# Shaping a minibinder against a ParB family protein

The target is the ParB/RepB/Spo0J family partition protein from Tepidanaerobacter acetatoxydans.

Target sequence: MLGISRSNLSVVNIPLEEIQPNIYQPRKDFNDESLNELTNSIKSYGVLQPIVVRRNGRGGYEIIAGERRWRACQKAGLKEIPAIIKDAKDADTAILALMENIQREDL

Starting binder sequence: SEEKRRKYEYYKNKIDKADEELRKEIKKNKKLTIKHKNLFEEKADNVYDVLLYALPEDVDKAEKYYKILEKLFAIIRKQIKKAQ

Backbone model:
């Protein structure tokens, strides 16, 4: 598995403490029961779809997508989370990256 | 402006309802494995989160963003049928 897929997928594992939530993105889900279910799922199967982050200019990262997974990983006691780093400066570039990611059928 | 605020709230509500619908479909699906349900919920979360990230940056594109959500959710639904 050495070096085969990383450049094409751009998925990296990022320490949870280097990631901050996006304060301008309203969170949809405030249900602790749903978050506990996701936490248990992550303990069993890991994170299956990488989160999307951007660099915050201070050596850390800001969440574009995946705040619930990030919170569930913290509750699960994990140290890292798989992420795609996207230096999108605008919404349209982030959407294009999302479309490519979703259209892949890698199950 | 008041017009932009109303447009934001209108499309935010449509995005929320579409996401809730897909989540219910995934949870009620008795043919999917638990791992597949988790995968598709995570895909749906990425779509929802990115579009809610995009919407306040350019409310004038809100209808375009909602149409993109519909397209991506349709793709996820097709993937669900293949995984059943």
């Amino acid at each position: 598995m050495l070096g085969i897929s990383r450049s094409n997928l751009s998925v990296v594992n990022i320490p949870l403490e280097e990631i901050q939530p996006n304060i301008y993105q309203p969170r949809k889900d405030f249900n602790d029961e749903s978050l506990n279910e996701l936490t248990n799922s992550i303990k069993s199967y890991g994170v299956l779809q990488p989160i999307v982050v951007r660099r915050n200019g201070r050596g850390g990262y800001e969440i574009i997508a995946g705040e619930r997974r990030w919170r569930a990983c913290q509750k699960a006691g994990l140290k890292e989370i798989p992420a795609i780093i996207k230096d999108a400066k605008d919404a349209d570039t982030a959407i294009l990256a999302l479309m490519e990611n979703i259209q892949r059928e890698d199950l | 402006s008041e017009e932009k605020r109303r447009k934001y709230e209108y499309y935010k509500n449509k995005i929320d309802k579409a996401d809730e619908e897909l989540r219910k479909e995934i949870k009620k699906n008795k043919k999917l494995t638990i791992k597949h349900k988790n995968l598709f919920e995570e895909k749906a979360d990425n779509v929802y989160d990115v579009l809610l990230y995009a919407l306040p940056e350019d409310v004038d594109k809100a209808e375009k963003y909602y149409k993109i959500l519909e397209k991506l959710f349709a793709i996820i639904r097709k993937q669900i049928k293949k995984a059943q």

All structures and binding outcomes here are computed predictions, with no measurements behind them.

## Helix 2 and the target loop around Gln49

Round 1. What happens with p.Lys43Met, in the binder's second helix?

Prediction: Computed binding goes up. Lysine lies against target Gln49 and Ile102 and hydrogen bonds to the backbone of Ile102 and Arg104. Methionine keeps the packing without those bonds, suggesting that this spot prefers an uncharged, greasy chain. This design becomes the template, the best so far, on which further swaps are made.

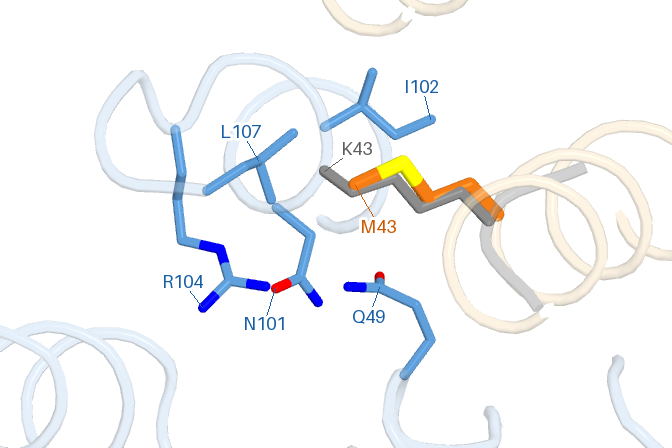
The p.Lys43Met swap near target Gln49, Ile102 and Arg104, with the old side chain gray, the new one orange and target residues blue. In every panel, a dashed line is a polar contact in that particular model; the text goes by what most predictions agree on, which may be fewer bonds.

Round 2. How does p.Lys35Asp, earlier in the same helix, fare?

Prediction: The swap brings a predicted loss and is dropped. Lysine spans target Tyr45 and Leu48, while aspartate reaches only Tyr45. The shorter chain probably covers less of this hydrophobic patch, though the reversed charge may also matter.

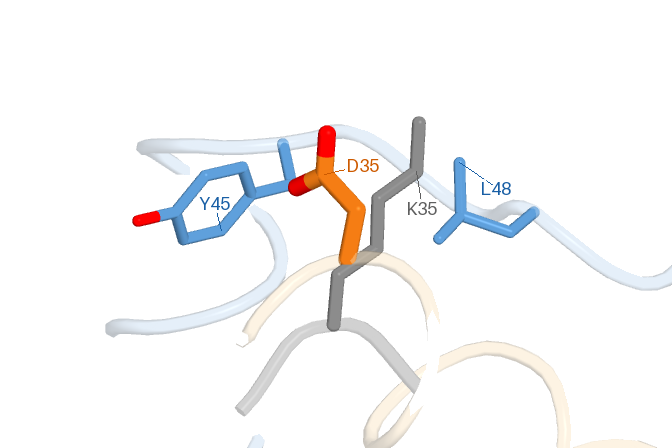
Binder p.Lys35Asp beside target Tyr45 and Leu48.

Round 3. What follows from exchanging an acid for its amide with p.Glu42Gln?

Prediction: Predicted affinity is higher, and Gln42 joins the template. Both residues hydrogen bond to the backbone of target Leu48 and Gln49 and rest against Arg69, while binder Met43 now also touches target Glu105. A neutral amide, able to donate and accept hydrogen bonds, may suit this sheltered backbone better than a charge.

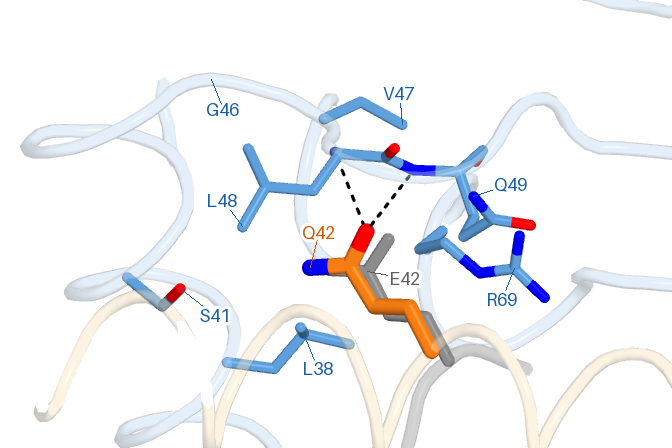
Binder p.Glu42Gln with target Leu48, Gln49 and Arg69.

Round 4. And if that position takes a ring, with p.Gln42Tyr?

Prediction: Computed binding goes down sharply, so glutamine stays. Tyrosine adds contact with target Leu38 but gives up both backbone hydrogen bonds, and binder Asn46 loses its bond to target Pro50. Extra bulk seems a poor trade for this polar network.

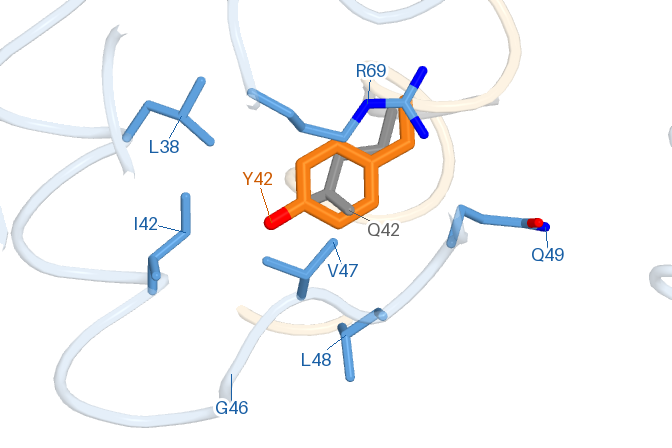
Binder p.Gln42Tyr among target Leu38, Leu48, Gln49 and Arg69.

Round 5. What comes of p.Asn46Thr/p.Lys82Leu, in helices 2 and 3?

Prediction: The pair gives a predicted loss and is set aside. Threonine retains asparagine's hydrogen bond to target Arg69 and contact with Leu98, but misses the Pro50 backbone. Binder position 82 goes from grazing target Asp106 and Leu107 to no lasting contact. The missing bond is a plausible cause, but the swaps are not tested separately.

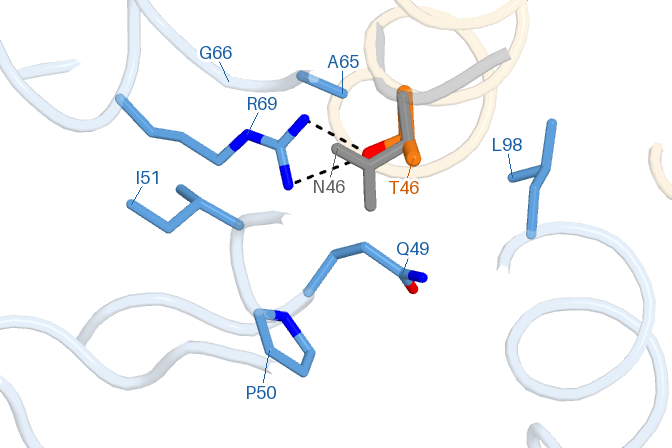
Binder p.Asn46Thr near target Pro50, Arg69 and Leu98.

## Along the target helix bearing Ile95 and Met99

Round 6. How does the target respond to p.Leu51Phe in binder helix 2?

Prediction: Predicted affinity is lower, and leucine remains. Either side chain touches target Ile95, but with phenylalanine the salt bridge from binder Lys64 to target Asp92 disappears, as does Met43's contact with target Glu105. Despite new hydrogen bonds elsewhere, the ring may unsettle the fit.

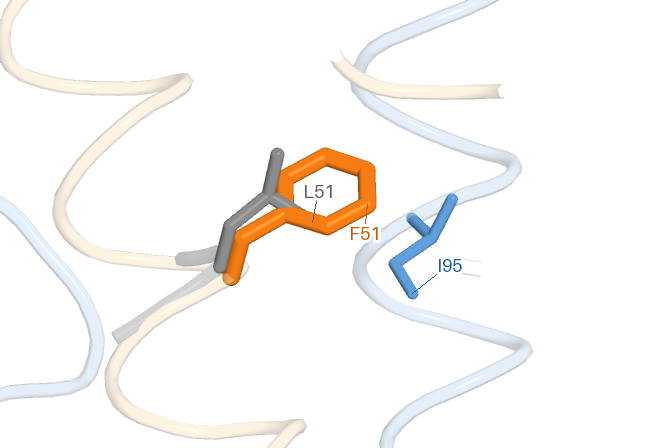
Binder p.Leu51Phe next to target Ile95.

Round 7. Does the position of a branch matter in p.Leu72Ile, on helix 3?

Prediction: Computed binding is essentially unchanged, as is the template. Both isomers lean on target Met99, which apparently accepts either shape.

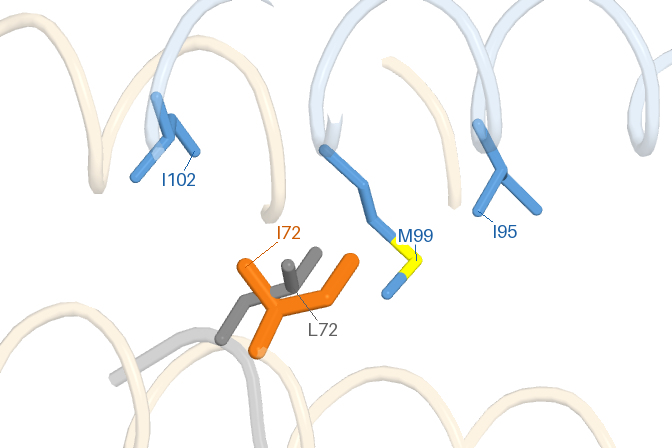
Binder p.Leu72Ile facing target Ile95, Met99 and Ile102.

## Helix 1 and the start of helix 2

Round 8. What does p.Arg23His do in helix 1?

Prediction: Computed binding goes down, so the swap is discarded. Arginine sits near the like charges of target Arg27 and Arg68, whereas histidine has no stable contact. Easing that repulsion might be expected to help, and the contacts do not explain the result.

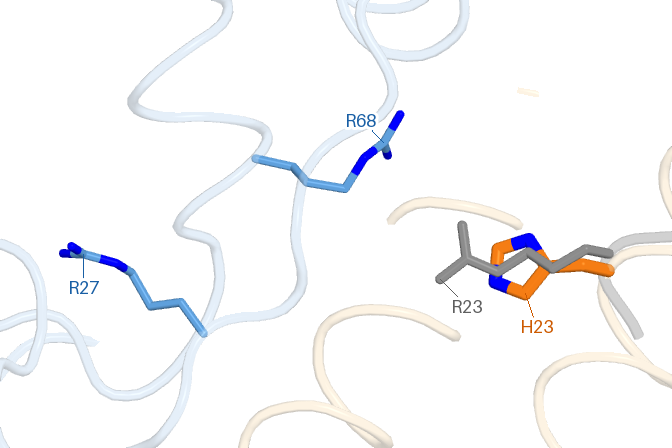
Binder p.Arg23His with target Arg27 and Arg68.

Round 9. What about trimming one carbon with p.Ile34Val, early in helix 2?

Prediction: There is no clear predicted gain or loss, and isoleucine stays. Valine settles against target Tyr45, which isoleucine only brushes, but this contact seems to count for little.

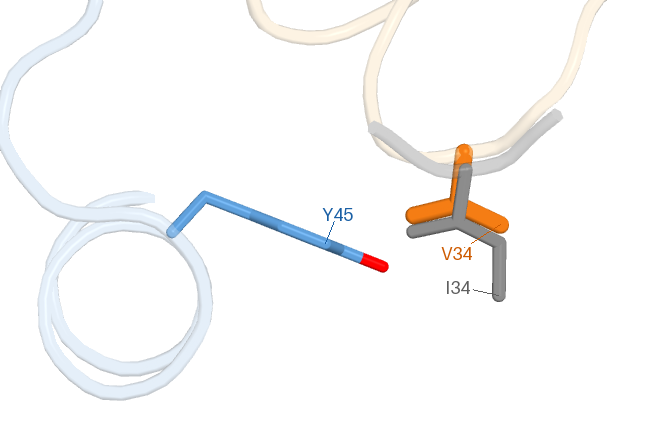
Binder p.Ile34Val alongside target Tyr45.

## The two ends of helix 2

Round 10. How does p.Tyr53Asp/p.Ala54Met play out near the end of the helix?

Prediction: The result is a predicted gain, and both swaps enter the template. Aspartate replaces tyrosine's hydrogen bond to target Arg54 with a salt bridge, keeping contact with Ile64 but leaving Asn22. Methionine packs against target Lys86, Ala91 and Ile95, where alanine just skims the latter two. Charge pairing and fuller packing could each contribute, and this round cannot separate them.

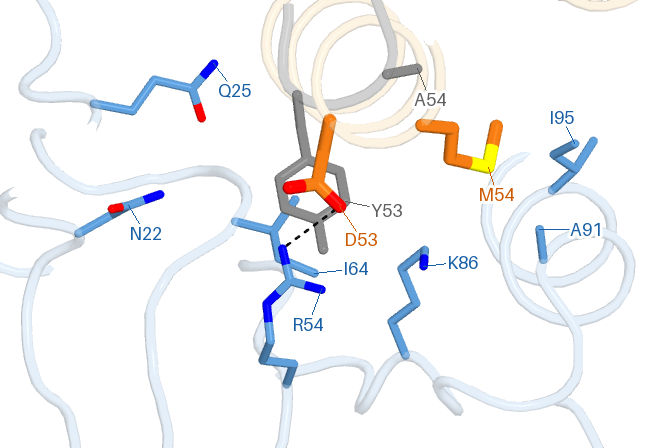
Binder p.Tyr53Asp/p.Ala54Met with target Arg54, Ile64, Lys86, Ala91 and Ile95.

Round 11. Back at the helix's start, what is the effect of p.Lys35Arg?

Prediction: Predicted affinity holds level, and the template keeps lysine. Arginine preserves the contacts with target Tyr45 and Leu48 and adds a salt bridge to Glu105, without evident benefit. Together with round 2, this suggests that either long, basic chain will serve.

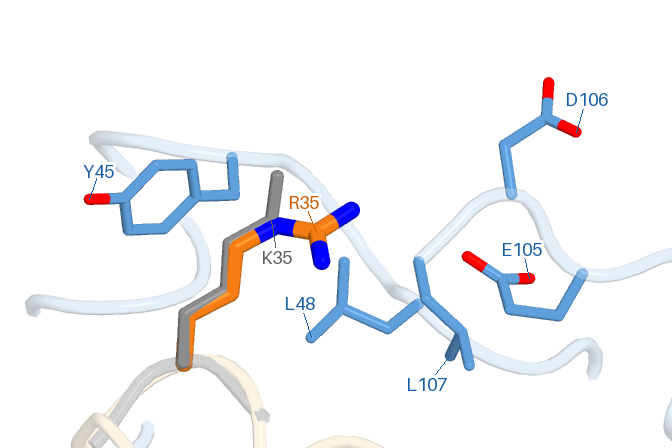
Binder p.Lys35Arg near target Tyr45, Leu48 and Glu105.

Round 12. What if its neighbor gains a charge through p.Ile34Lys?

Prediction: Computed binding hardly moves, so the swap is not kept. Lysine, like isoleucine in this template, only grazes target Glu37 and forms no salt bridge with it. The position appears peripheral.

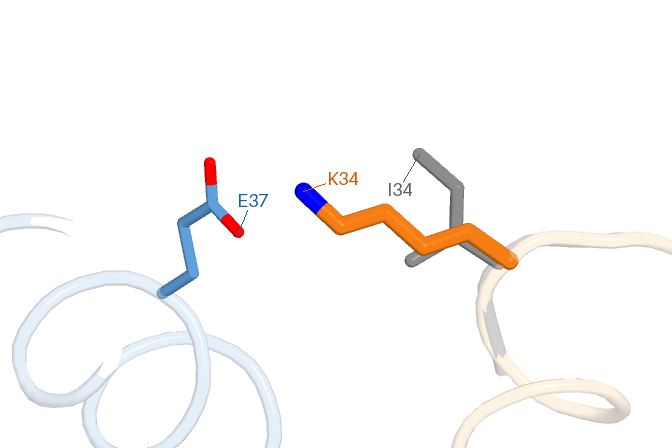
Binder p.Ile34Lys beside target Glu37.

Round 13. Where does replacing two acids with p.Asp49Tyr/p.Asp53Gln lead?

Prediction: Predicted affinity is about the same, and both aspartates stay. Tyrosine keeps the contact with target Ala65 and adds packing and a hydrogen bond with Arg27. Glutamine still touches target Ile64 but loses the Arg54 salt bridge. The effects may cancel, or both may be small.

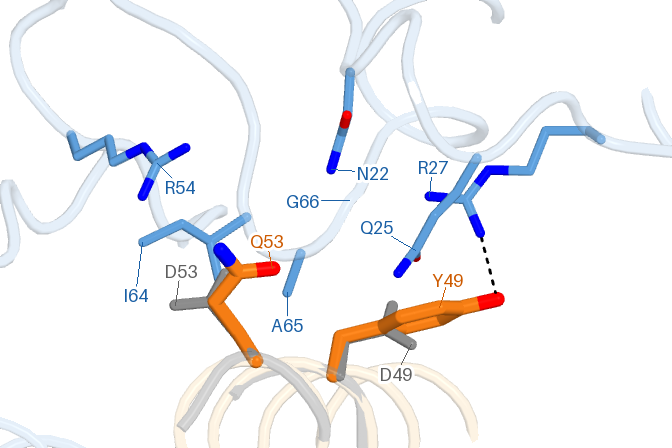
Binder p.Asp49Tyr/p.Asp53Gln among target Arg27, Arg54, Ile64 and Ala65.

## The middle of the interface

Round 14. What happens with p.Asn46Phe, midway along helix 2?

Prediction: A large predicted loss follows, and asparagine is retained. The variant cannot be placed on the target with confidence, so its contacts are unknown. Phenylalanine cannot make asparagine's hydrogen bonds to target Pro50 and Arg69, and is probably too bulky as well.

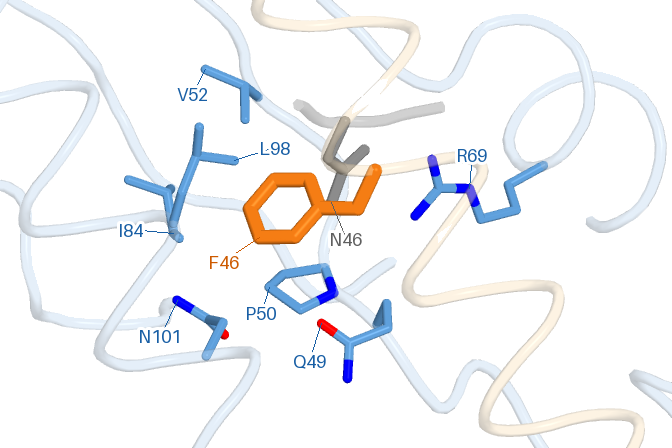
Binder p.Asn46Phe, in an uncertain pose, near target Pro50, Arg69 and Leu98.

Round 15. How does a smaller side chain on helix 3, p.Leu72Val, compare?

Prediction: Computed binding stays much as it is, and leucine is kept. Valine still reaches target Met99, supporting the idea that several aliphatic shapes fit here.

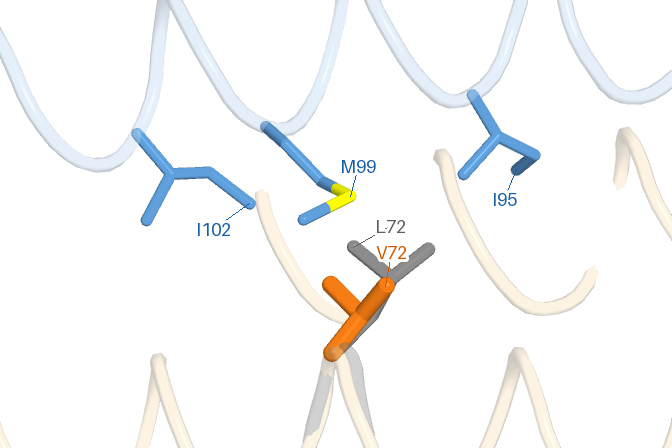
Binder p.Leu72Val opposite target Ile95, Met99 and Ile102.

Round 16. What does restoring the original residue with p.Met43Lys do in this template?

Prediction: Predicted affinity is lower, so methionine stays. Lysine touches target Gln49 and Ile102 and regains a hydrogen bond to the Ile102 backbone, but loses methionine's contact with Glu105. As in round 1, the cost of tucking away a charge may outweigh the added bonding.

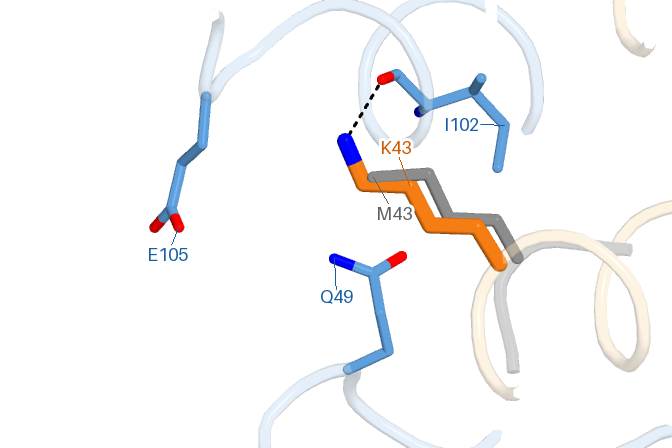
Binder p.Met43Lys with target Gln49, Ile102 and Glu105.

## What the predictions favor

The best design is the template from round 10, carrying p.Glu42Gln/p.Lys43Met/p.Tyr53Asp/p.Ala54Met. Its predicted binding is far better than that of the starting design, and its interface is modelled with confidence.

Final binder sequence: SEEKRRKYEYYKNKIDKADEELRKEIKKNKKLTIKHKNLFEQMADNVYDVLLDMLPEDVDKAEKYYKILEKLFAIIRKQIKKAQ

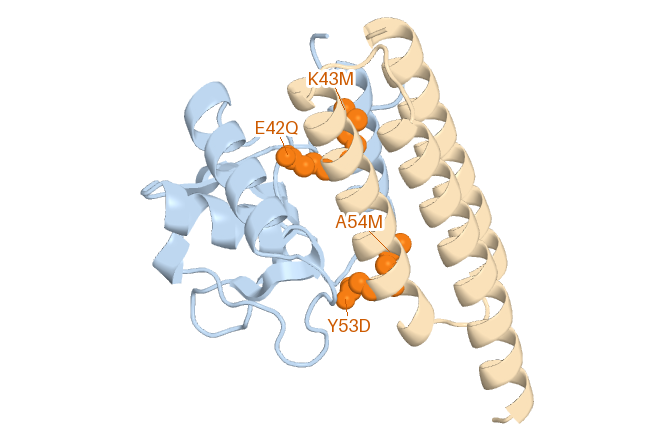
The whole final complex, with the target pale blue, the binder pale orange and side chains that differ from the start as orange spheres.

The predictions favor a polar anchor in the middle of binder helix 2: Gln42 bonding to the backbone of target Leu48 and Gln49, and Asn46 bonding to the Pro50 backbone and to Arg69. Beside it, they prefer methionine to lysine at binder position 43, against target Ile102.

At one end of the helix, binder position 35 suits a long, basic chain across target Tyr45 and Leu48. At the other, Asp53 and Met54 are favored as a pair, one meeting target Arg54 and the other covering Ala91 and Ile95, though that salt bridge is not shown to be essential. Helix 3 lays aliphatic residues along target Ile95, Met99 and Ile102, with leucine, isoleucine or valine accepted at binder position 72. Binder position 34 is tolerant too.

Above all, the predictions argue against the aromatic rings tried at binder positions 42 and 46. They also disfavor phenylalanine at 51, aspartate at 35, histidine at 23, and threonine at 46 combined with leucine at 82.